Researcher: The site on this target, the ribosomal protein S18 acetylase RimI-like enzyme from Bacillales, mixes small, greasy and polar side chains along a helix, with charges on a neighbouring strand. How does a 71-residue minibinder cover the nonpolar parts while satisfying the polar ones?

Target: MSTIETRLSLGVDAQQLVDIDNSGIWNDSNAPVELAGKTAEEYALQNPPGTQIVATKDGFVCGYVGFRAPTPLPSNQHVTQLDIGVHPDYQGFGVGRKLIEAAKAYAAEQGKHKLSLRVMATNTKAIAFYQSCGFIEQGRLIDEFYVGGRYVDDIMMYVLL

Starting binder: ESPFAKAAESFKKQLGSLEKKSKKSPEAQKAFAEFKKALAELEEMIKNGADEDSLHAQMHRLVELKAEILQ

A model of the two together, with the target as the first chain:
Amino acid sequence: MSTIETRLSLGVDAQQLVDIDNSGIWNDSNAPVELAGKTAEEYALQNPPGTQIVATKDGFVCGYVGFRAPTPLPSNQHVTQLDIGVHPDYQGFGVGRKLIEAAKAYAAEQGKHKLSLRVMATNTKAIAFYQSCGFIEQGRLIDEFYVGGRYVDDIMMYVLL
Amino acid sequence: ESPFAKAAESFKKQLGSLEKKSKKSPEAQKAFAEFKKALAELEEMIKNGADEDSLHAQMHRLVELKAEILQ
Repeated sequence: MSTIETRLSLGVDAQQLVDIDNSGIWNDSNAPVELAGKTAEEYALQNPPGTQIVATKDGFVCGYVGFRAPTPLPSNQHVTQLDIGVHPDYQGFGVGRKLIEAAKAYAAEQGKHKLSLRVMATNTKAIAFYQSCGFIEQGRLIDEFYVGGRYVDDIMMYVLL
Repeated sequence: ESPFAKAAESFKKQLGSLEKKSKKSPEAQKAFAEFKKALAELEEMIKNGADEDSLHAQMHRLVELKAEILQ
């Protein structure tokens, strides 16, 4: 059984990371904005090396987790907001769980108190997945997005470290 | 404590709010009744040591029912 490894992102990962976003994983039920269509150069500018954790299986980058501060406020810097993508050919192998575990460990090493994420209410698979990783809903933004011809709530979830 | 037990407890804390919101329509009331049954089933599955795939599927069902109540 090959293992899933995690590490900080490198510049050479950019093409494989953009391939994940171009793989068809993003749609009107799970993303409020177009995530596909970037070049590797555009991706690397927006996601410099070392700013994401990547998952690899058999040497291939198969998933990522990114980190951002939810706000620029100094009083908010104990929180990190996550985003996650997993290549469809590697779903069902525990890649997302490995990424969340690595993100928790990394954030704790950085002195963070809380991980948060946002997820569209229509993305019920991701919500259930995040709950299986210990996240709980902390808030809900009603009709936050208009996408796919409908209004969609945005759900805020968290876990304390 | 398992993440499934944590999720079940979180859903239990939401029952009062979901009941109130379910009164908006007969469809939402039906979804809330199904939600209560599915939650009780999840709790029993956890107690009986059900496998993780089964627990995850039941949890996903609860998420879907909550979405139906709130839509």

Modeller: It starts with its first and third helices against the site. Every structure and outcome here is computed, with nothing measured experimentally. Each candidate is compared with the template, the best design so far.

Researcher: Tell me plainly whether F4Y with A67Q helps or harms binding.

Modeller: It helps greatly, in the prediction. On helix 1, Y4 rests on the target's S132 as phenylalanine did. On helix 3, A67 had no steady partner, whereas the longer Q67 reaches the target's A121 and hydrogen-bonds to its R140. The binder's E52 also gains a salt bridge to target R97, and its H56 meets target A128. Neither swap can take sole credit, and both enter the template.

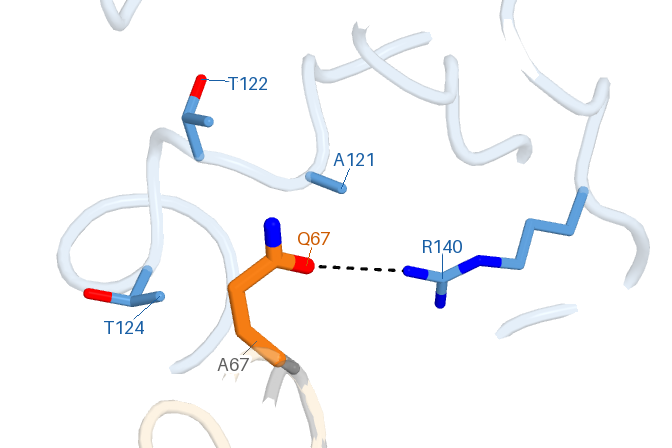
A67Q beside target A121, T122, T124 and R140, with the old side chain gray, the new orange and target residues blue. Here and below, any dashes link polar atoms that lie close in one sampled model; the text goes by what most predictions agree on, which may be fewer bonds.

Researcher: True or false: with E64M, the binder no longer binds as well as the template.

Modeller: True, it is predicted to bind far less well. E64, on helix 3, lies against the target's T124. With methionine the binder sits differently, and M64 only grazes the target's F60. The glutamate may help set the orientation.

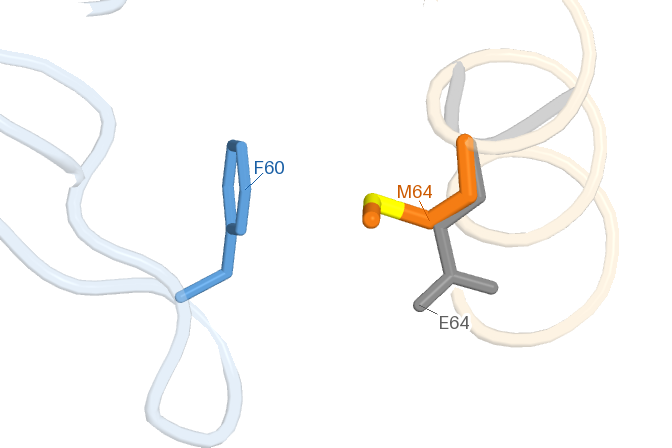
E64M near target F60, with the old binder laid onto the new pose.

Researcher: True or false: E1M with F11R would boost affinity.

Modeller: False; predicted affinity falls sharply. E1, in the binder's terminal loop, has no lasting contact, while F11 on helix 1 leans on target Q131. The candidate has no reliable placement. Trading a ring for a charge is a plausible cause, but the swaps are not separated.

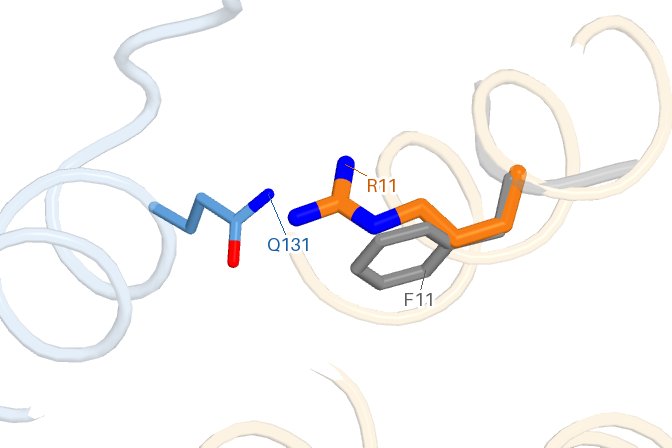
F11R beside target Q131, overlaid on the template's pose.

Researcher: Does L70Q sacrifice binding strength?

Modeller: Yes, modelled strength drops. L70, at the end of helix 3, lies against the target's R140. Glutamine keeps no steady contact, and the binder shifts. Leucine probably suits the hydrocarbon stretch of that arginine better than an amide does.

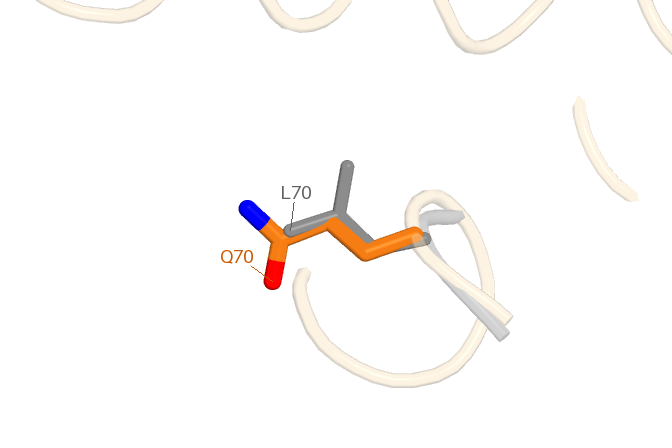
L70Q, with the old binder laid onto the new pose and no target residue near enough to draw.

Researcher: Rank H60M against the template: which binds more strongly?

Modeller: The template, by a wide predicted margin. The binder's H60, on helix 3, touches target T124, K125 and A128, hydrogen-bonding to T124 and the backbone of K125. With methionine, no convincing complex emerges, perhaps because it lacks the ring nitrogens that make such bonds.

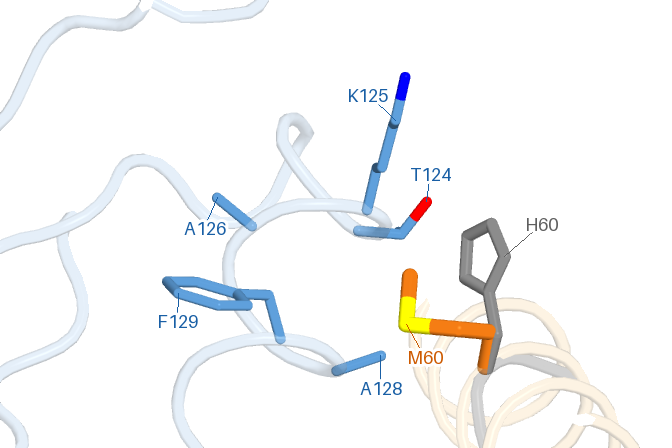
H60M among target T124, K125 and A128, overlaid on the template's pose.

Researcher: Does M59L with V63I help or harm?

Modeller: It harms predicted binding. Both helix 3 positions keep their target partners: A128, Q131 and S132 for residue 59, and T124, I127 and A128 for residue 63. The contacts therefore don't explain the loss, though altered branching or bulk may fit less snugly.

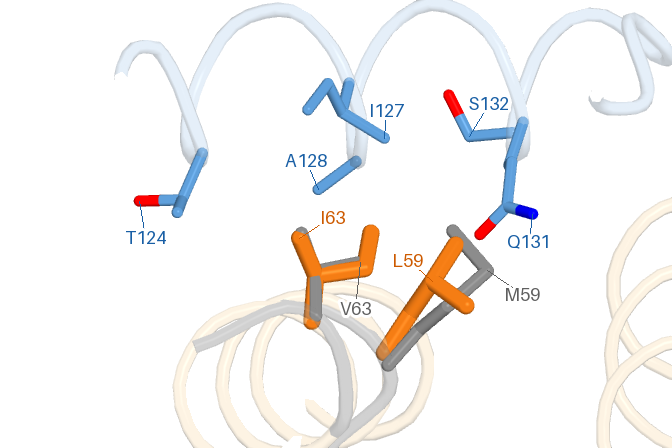
M59L and V63I against target T124, I127, A128, Q131 and S132.

Researcher: True or false: with V63K and Q67E, the binder no longer matches the template.

Modeller: True, computed binding is much weaker, with no dependable pose. V63K puts a charge where valine meets the target's nonpolar I127 and A128, which is probably costly. Q67E might seem suited to target R140, glutamine's hydrogen-bond partner, but its own effect is hidden in the pair.

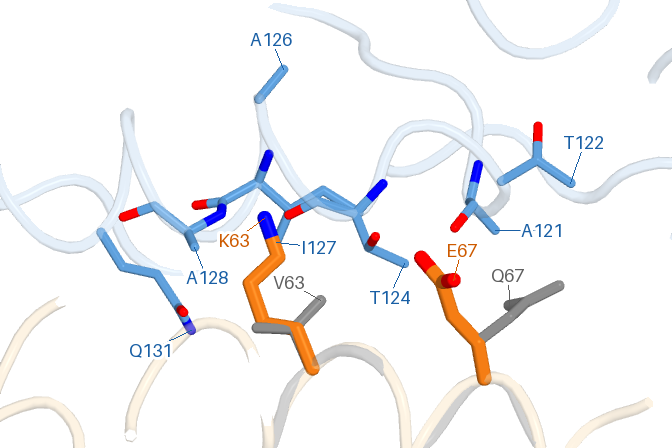
V63K and Q67E near target A121, T124, I127 and A128, overlaid on the template's pose.

Researcher: True or false: E52I with Q67N would raise affinity.

Modeller: False; expected affinity drops steeply, and the binder's position becomes uncertain. Isoleucine on helix 3 cannot keep E52's salt bridge to target R97. Asparagine, one carbon shorter than glutamine, may fall short of target A121 and R140. Either or both could be responsible.

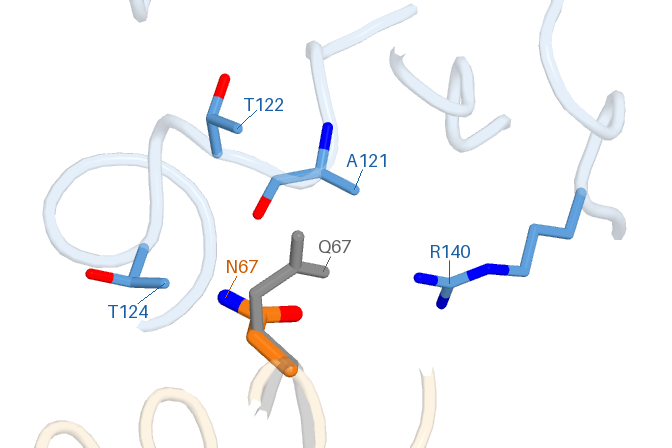
Q67N near target A121 and R140, overlaid on the template's pose.

Researcher: Does H60I with K66H sacrifice strength?

Modeller: Yes, a great deal in the prediction, and no clear docking remains. Isoleucine cannot make H60's hydrogen bonds to target T124 and K125. K66, also on helix 3, forms a salt bridge with target E137 while sitting near the like-charged R140. A shorter, mostly neutral histidine might ease that repulsion but would probably forfeit the bridge.

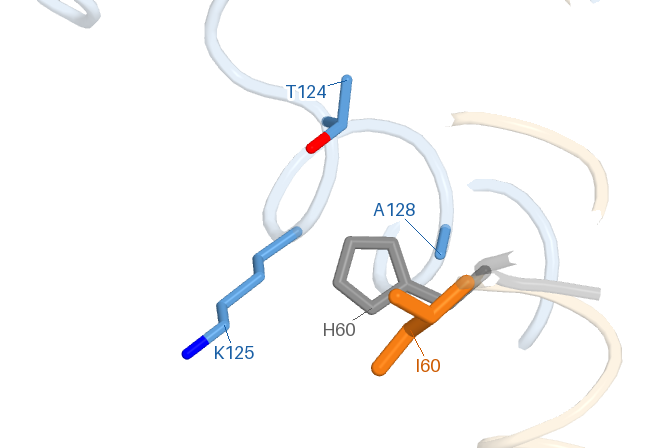
H60I beside target T124, K125 and A128.

Researcher: Which binds more strongly, K6Y or the template?

Modeller: The template is predicted to be far stronger. K6, on helix 1, hydrogen-bonds to the backbone of target G134 and lies along I136. Tyrosine instead meets target Q91 and G92 in a different arrangement. A slender, flexible lysine may reach that backbone where a rigid ring cannot.

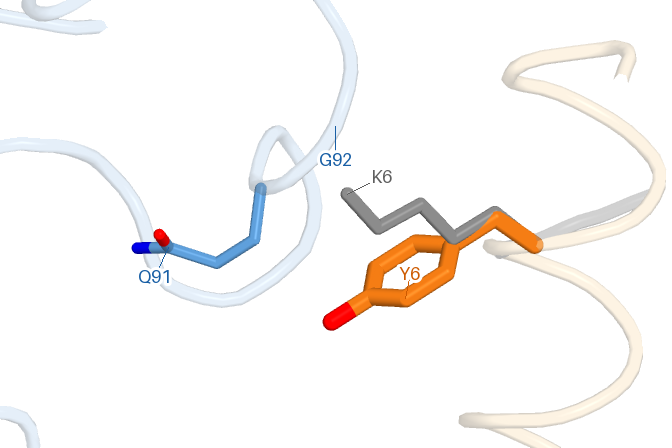
K6Y near target Q91 and G92, with the old binder laid onto the new pose.

Researcher: Tell me plainly whether H60I alone helps or harms.

Modeller: It harms modelled binding. Isoleucine keeps contact with target A128 but loses T124 and K125, including both hydrogen bonds. Like methionine, it suggests that greasy bulk cannot replace histidine here. The loss is milder than with K66H included, implying that K66H added damage in that pair.

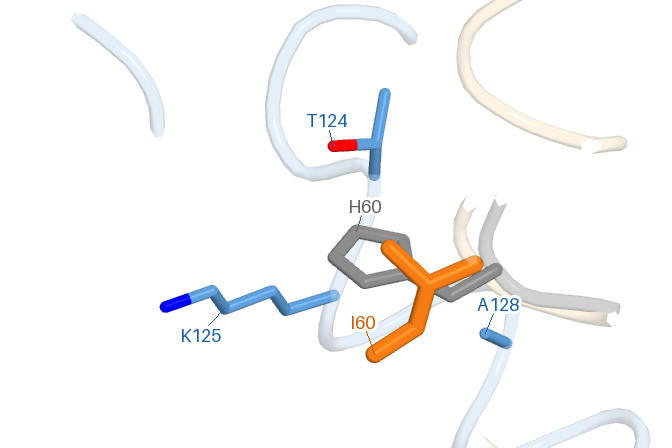
H60I with target T124, K125 and A128.

Researcher: True or false: with H56R, the binder no longer holds the target as well.

Modeller: True, its predicted hold is much poorer. H56, on helix 3, rests on the target's small A128. With arginine there is no trustworthy pose. Its length may be hard to accommodate, or its charge may be unwelcome near target R97.

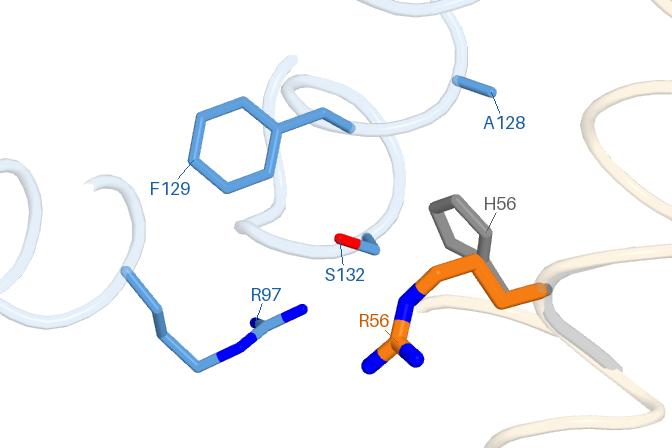
H56R near target R97, A128, F129 and S132, overlaid on the template's pose.

Researcher: True or false: Y4I would boost affinity.

Modeller: False; computed affinity goes down. Isoleucine still touches target S132, which the binder's H56 now also meets. However, binder K6 loses target G134 and I136, and binder E52 loses its bridge to target R97. The aromatic ring may help seat the binder so that those other contacts can form.

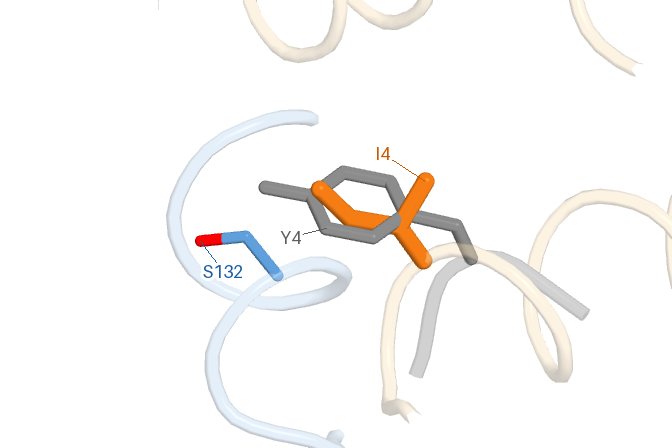
Y4I beside target S132.

Researcher: Does A7E cost binding strength?

Modeller: Yes, the predicted cost is large. A7, on helix 1, sits against the target's Q131 in the template, and the glutamate candidate finds no settled placement. A space that suits a methyl group probably has little room for a longer, charged side chain.

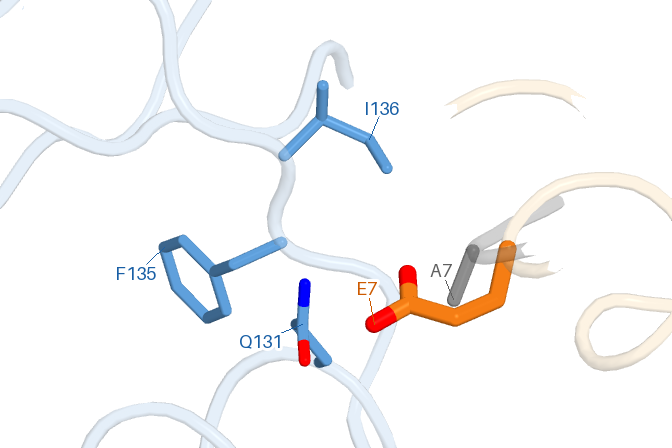
A7E near target Q131, F135 and I136, overlaid on the template's pose.

Researcher: Rank M59Y with Q67A against the template.

Modeller: The template binds much more strongly in the model, and the candidate cannot be placed with confidence. Tyrosine may crowd target A128, Q131 and S132, where flexible methionine fits. Alanine gives up glutamine's reach to target A121 and R140. Their shares of the loss are unknown.

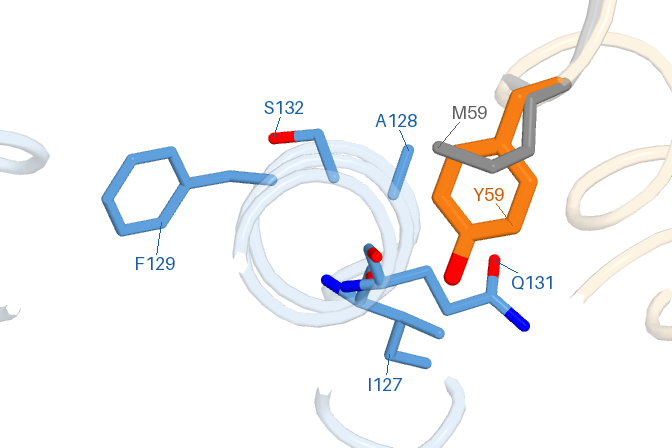
M59Y near target A128, Q131 and S132, overlaid on the template's pose.

Researcher: Does F11Y help or harm?

Modeller: It helps predicted binding. The ring still lies against the target's Q131, and now there is a hydrogen bond to it too. Tyrosine's hydroxyl suits an amide partner, so the gain likely comes from adding a polar bond while preserving the packing. Y11 joins the template.

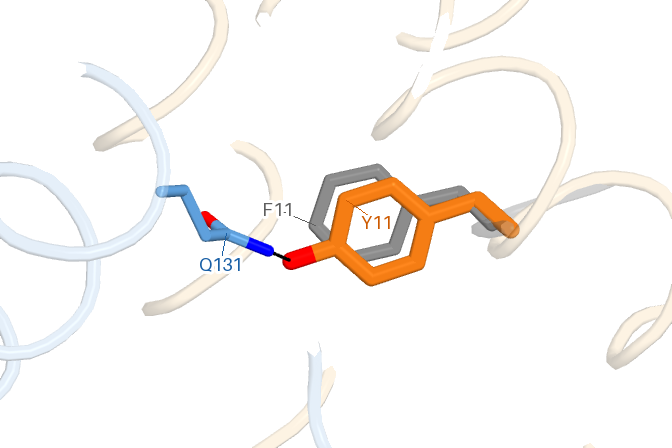
F11Y beside target Q131.

Researcher: True or false: with P3Q and H60W, the binder falls short of this template.

Modeller: True, it is expected to bind far less well, and no credible pose appears. P3, early in helix 1, touches target S132, and glutamine lacks its compact ring. Tryptophan is probably too large to reproduce H60's hydrogen bonds to target T124 and K125. Neither swap is isolated here.

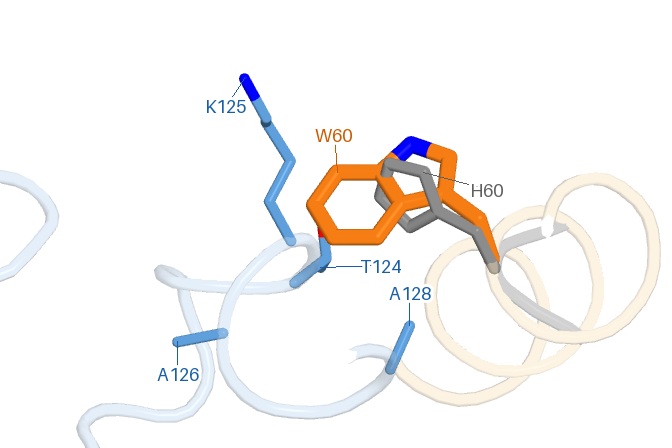
H60W near target T124, K125 and A128, overlaid on the template's pose.

Researcher: True or false: P3R would improve affinity.

Modeller: False; modelled affinity falls a long way. Proline's contact with target S132 gives way to an uncertain placement of the whole binder. Proline may steady the start of the helix, while arginine brings flexibility and a positive charge near target R97.

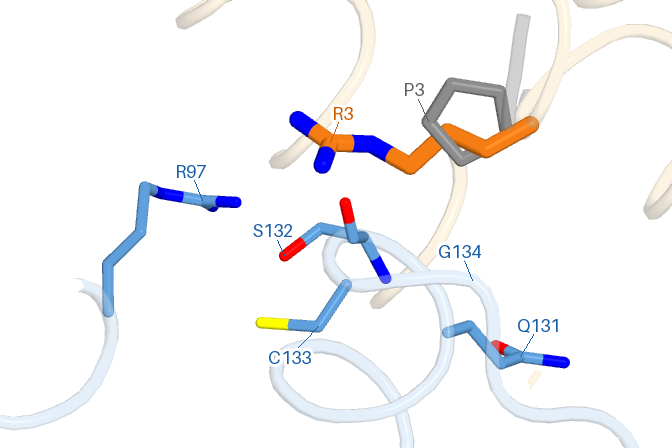
P3R near target R97, Q131, S132 and G134, overlaid on the template's pose.

Researcher: Which design ranks highest overall?

Modeller: The one carrying F4Y, F11Y and A67Q. It is predicted to bind far better than the start, with a confidently modelled interface.

Final binder: ESPYAKAAESYKKQLGSLEKKSKKSPEAQKAFAEFKKALAELEEMIKNGADEDSLHAQMHRLVELKQEILQ

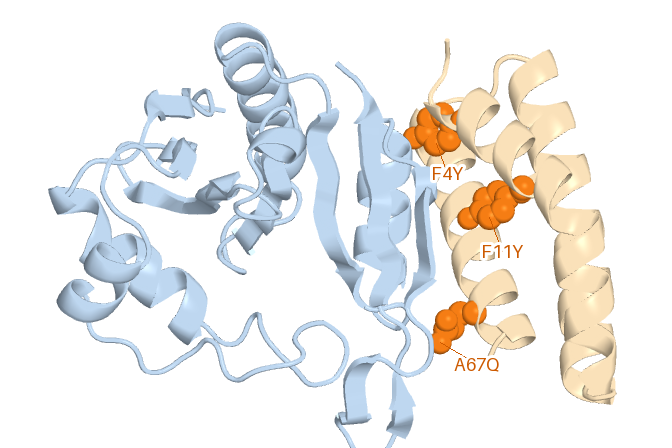
The final complex, with the target pale blue, the binder pale orange and its changed side chains Y4, Y11 and Q67 as orange spheres.

Researcher: What does this target want from a binder?

Modeller: The predictions favor a close fit to the target helix from T124 to S132. On binder helix 3, that means hydrogen-bonding H60 beside nonpolar M59 and V63, flanked by H56 and E64. Further along, K66 pairs with target E137, Q67 reaches target A121, and L70 covers target R140. The E52 salt bridge and Q67 hydrogen bond are absent from the final model, so they look less dependable.

On binder helix 1, the predictions favor compact P3 and A7, aromatic Y4, K6 reaching the target's backbone, and Y11 bonding to target Q131. They argue against long, charged side chains at binder positions 3, 7 and 56, against greasy replacements for H60 or E64, and against a polar replacement for L70. Even conservative swaps at 59 and 63, made together, are predicted to weaken binding.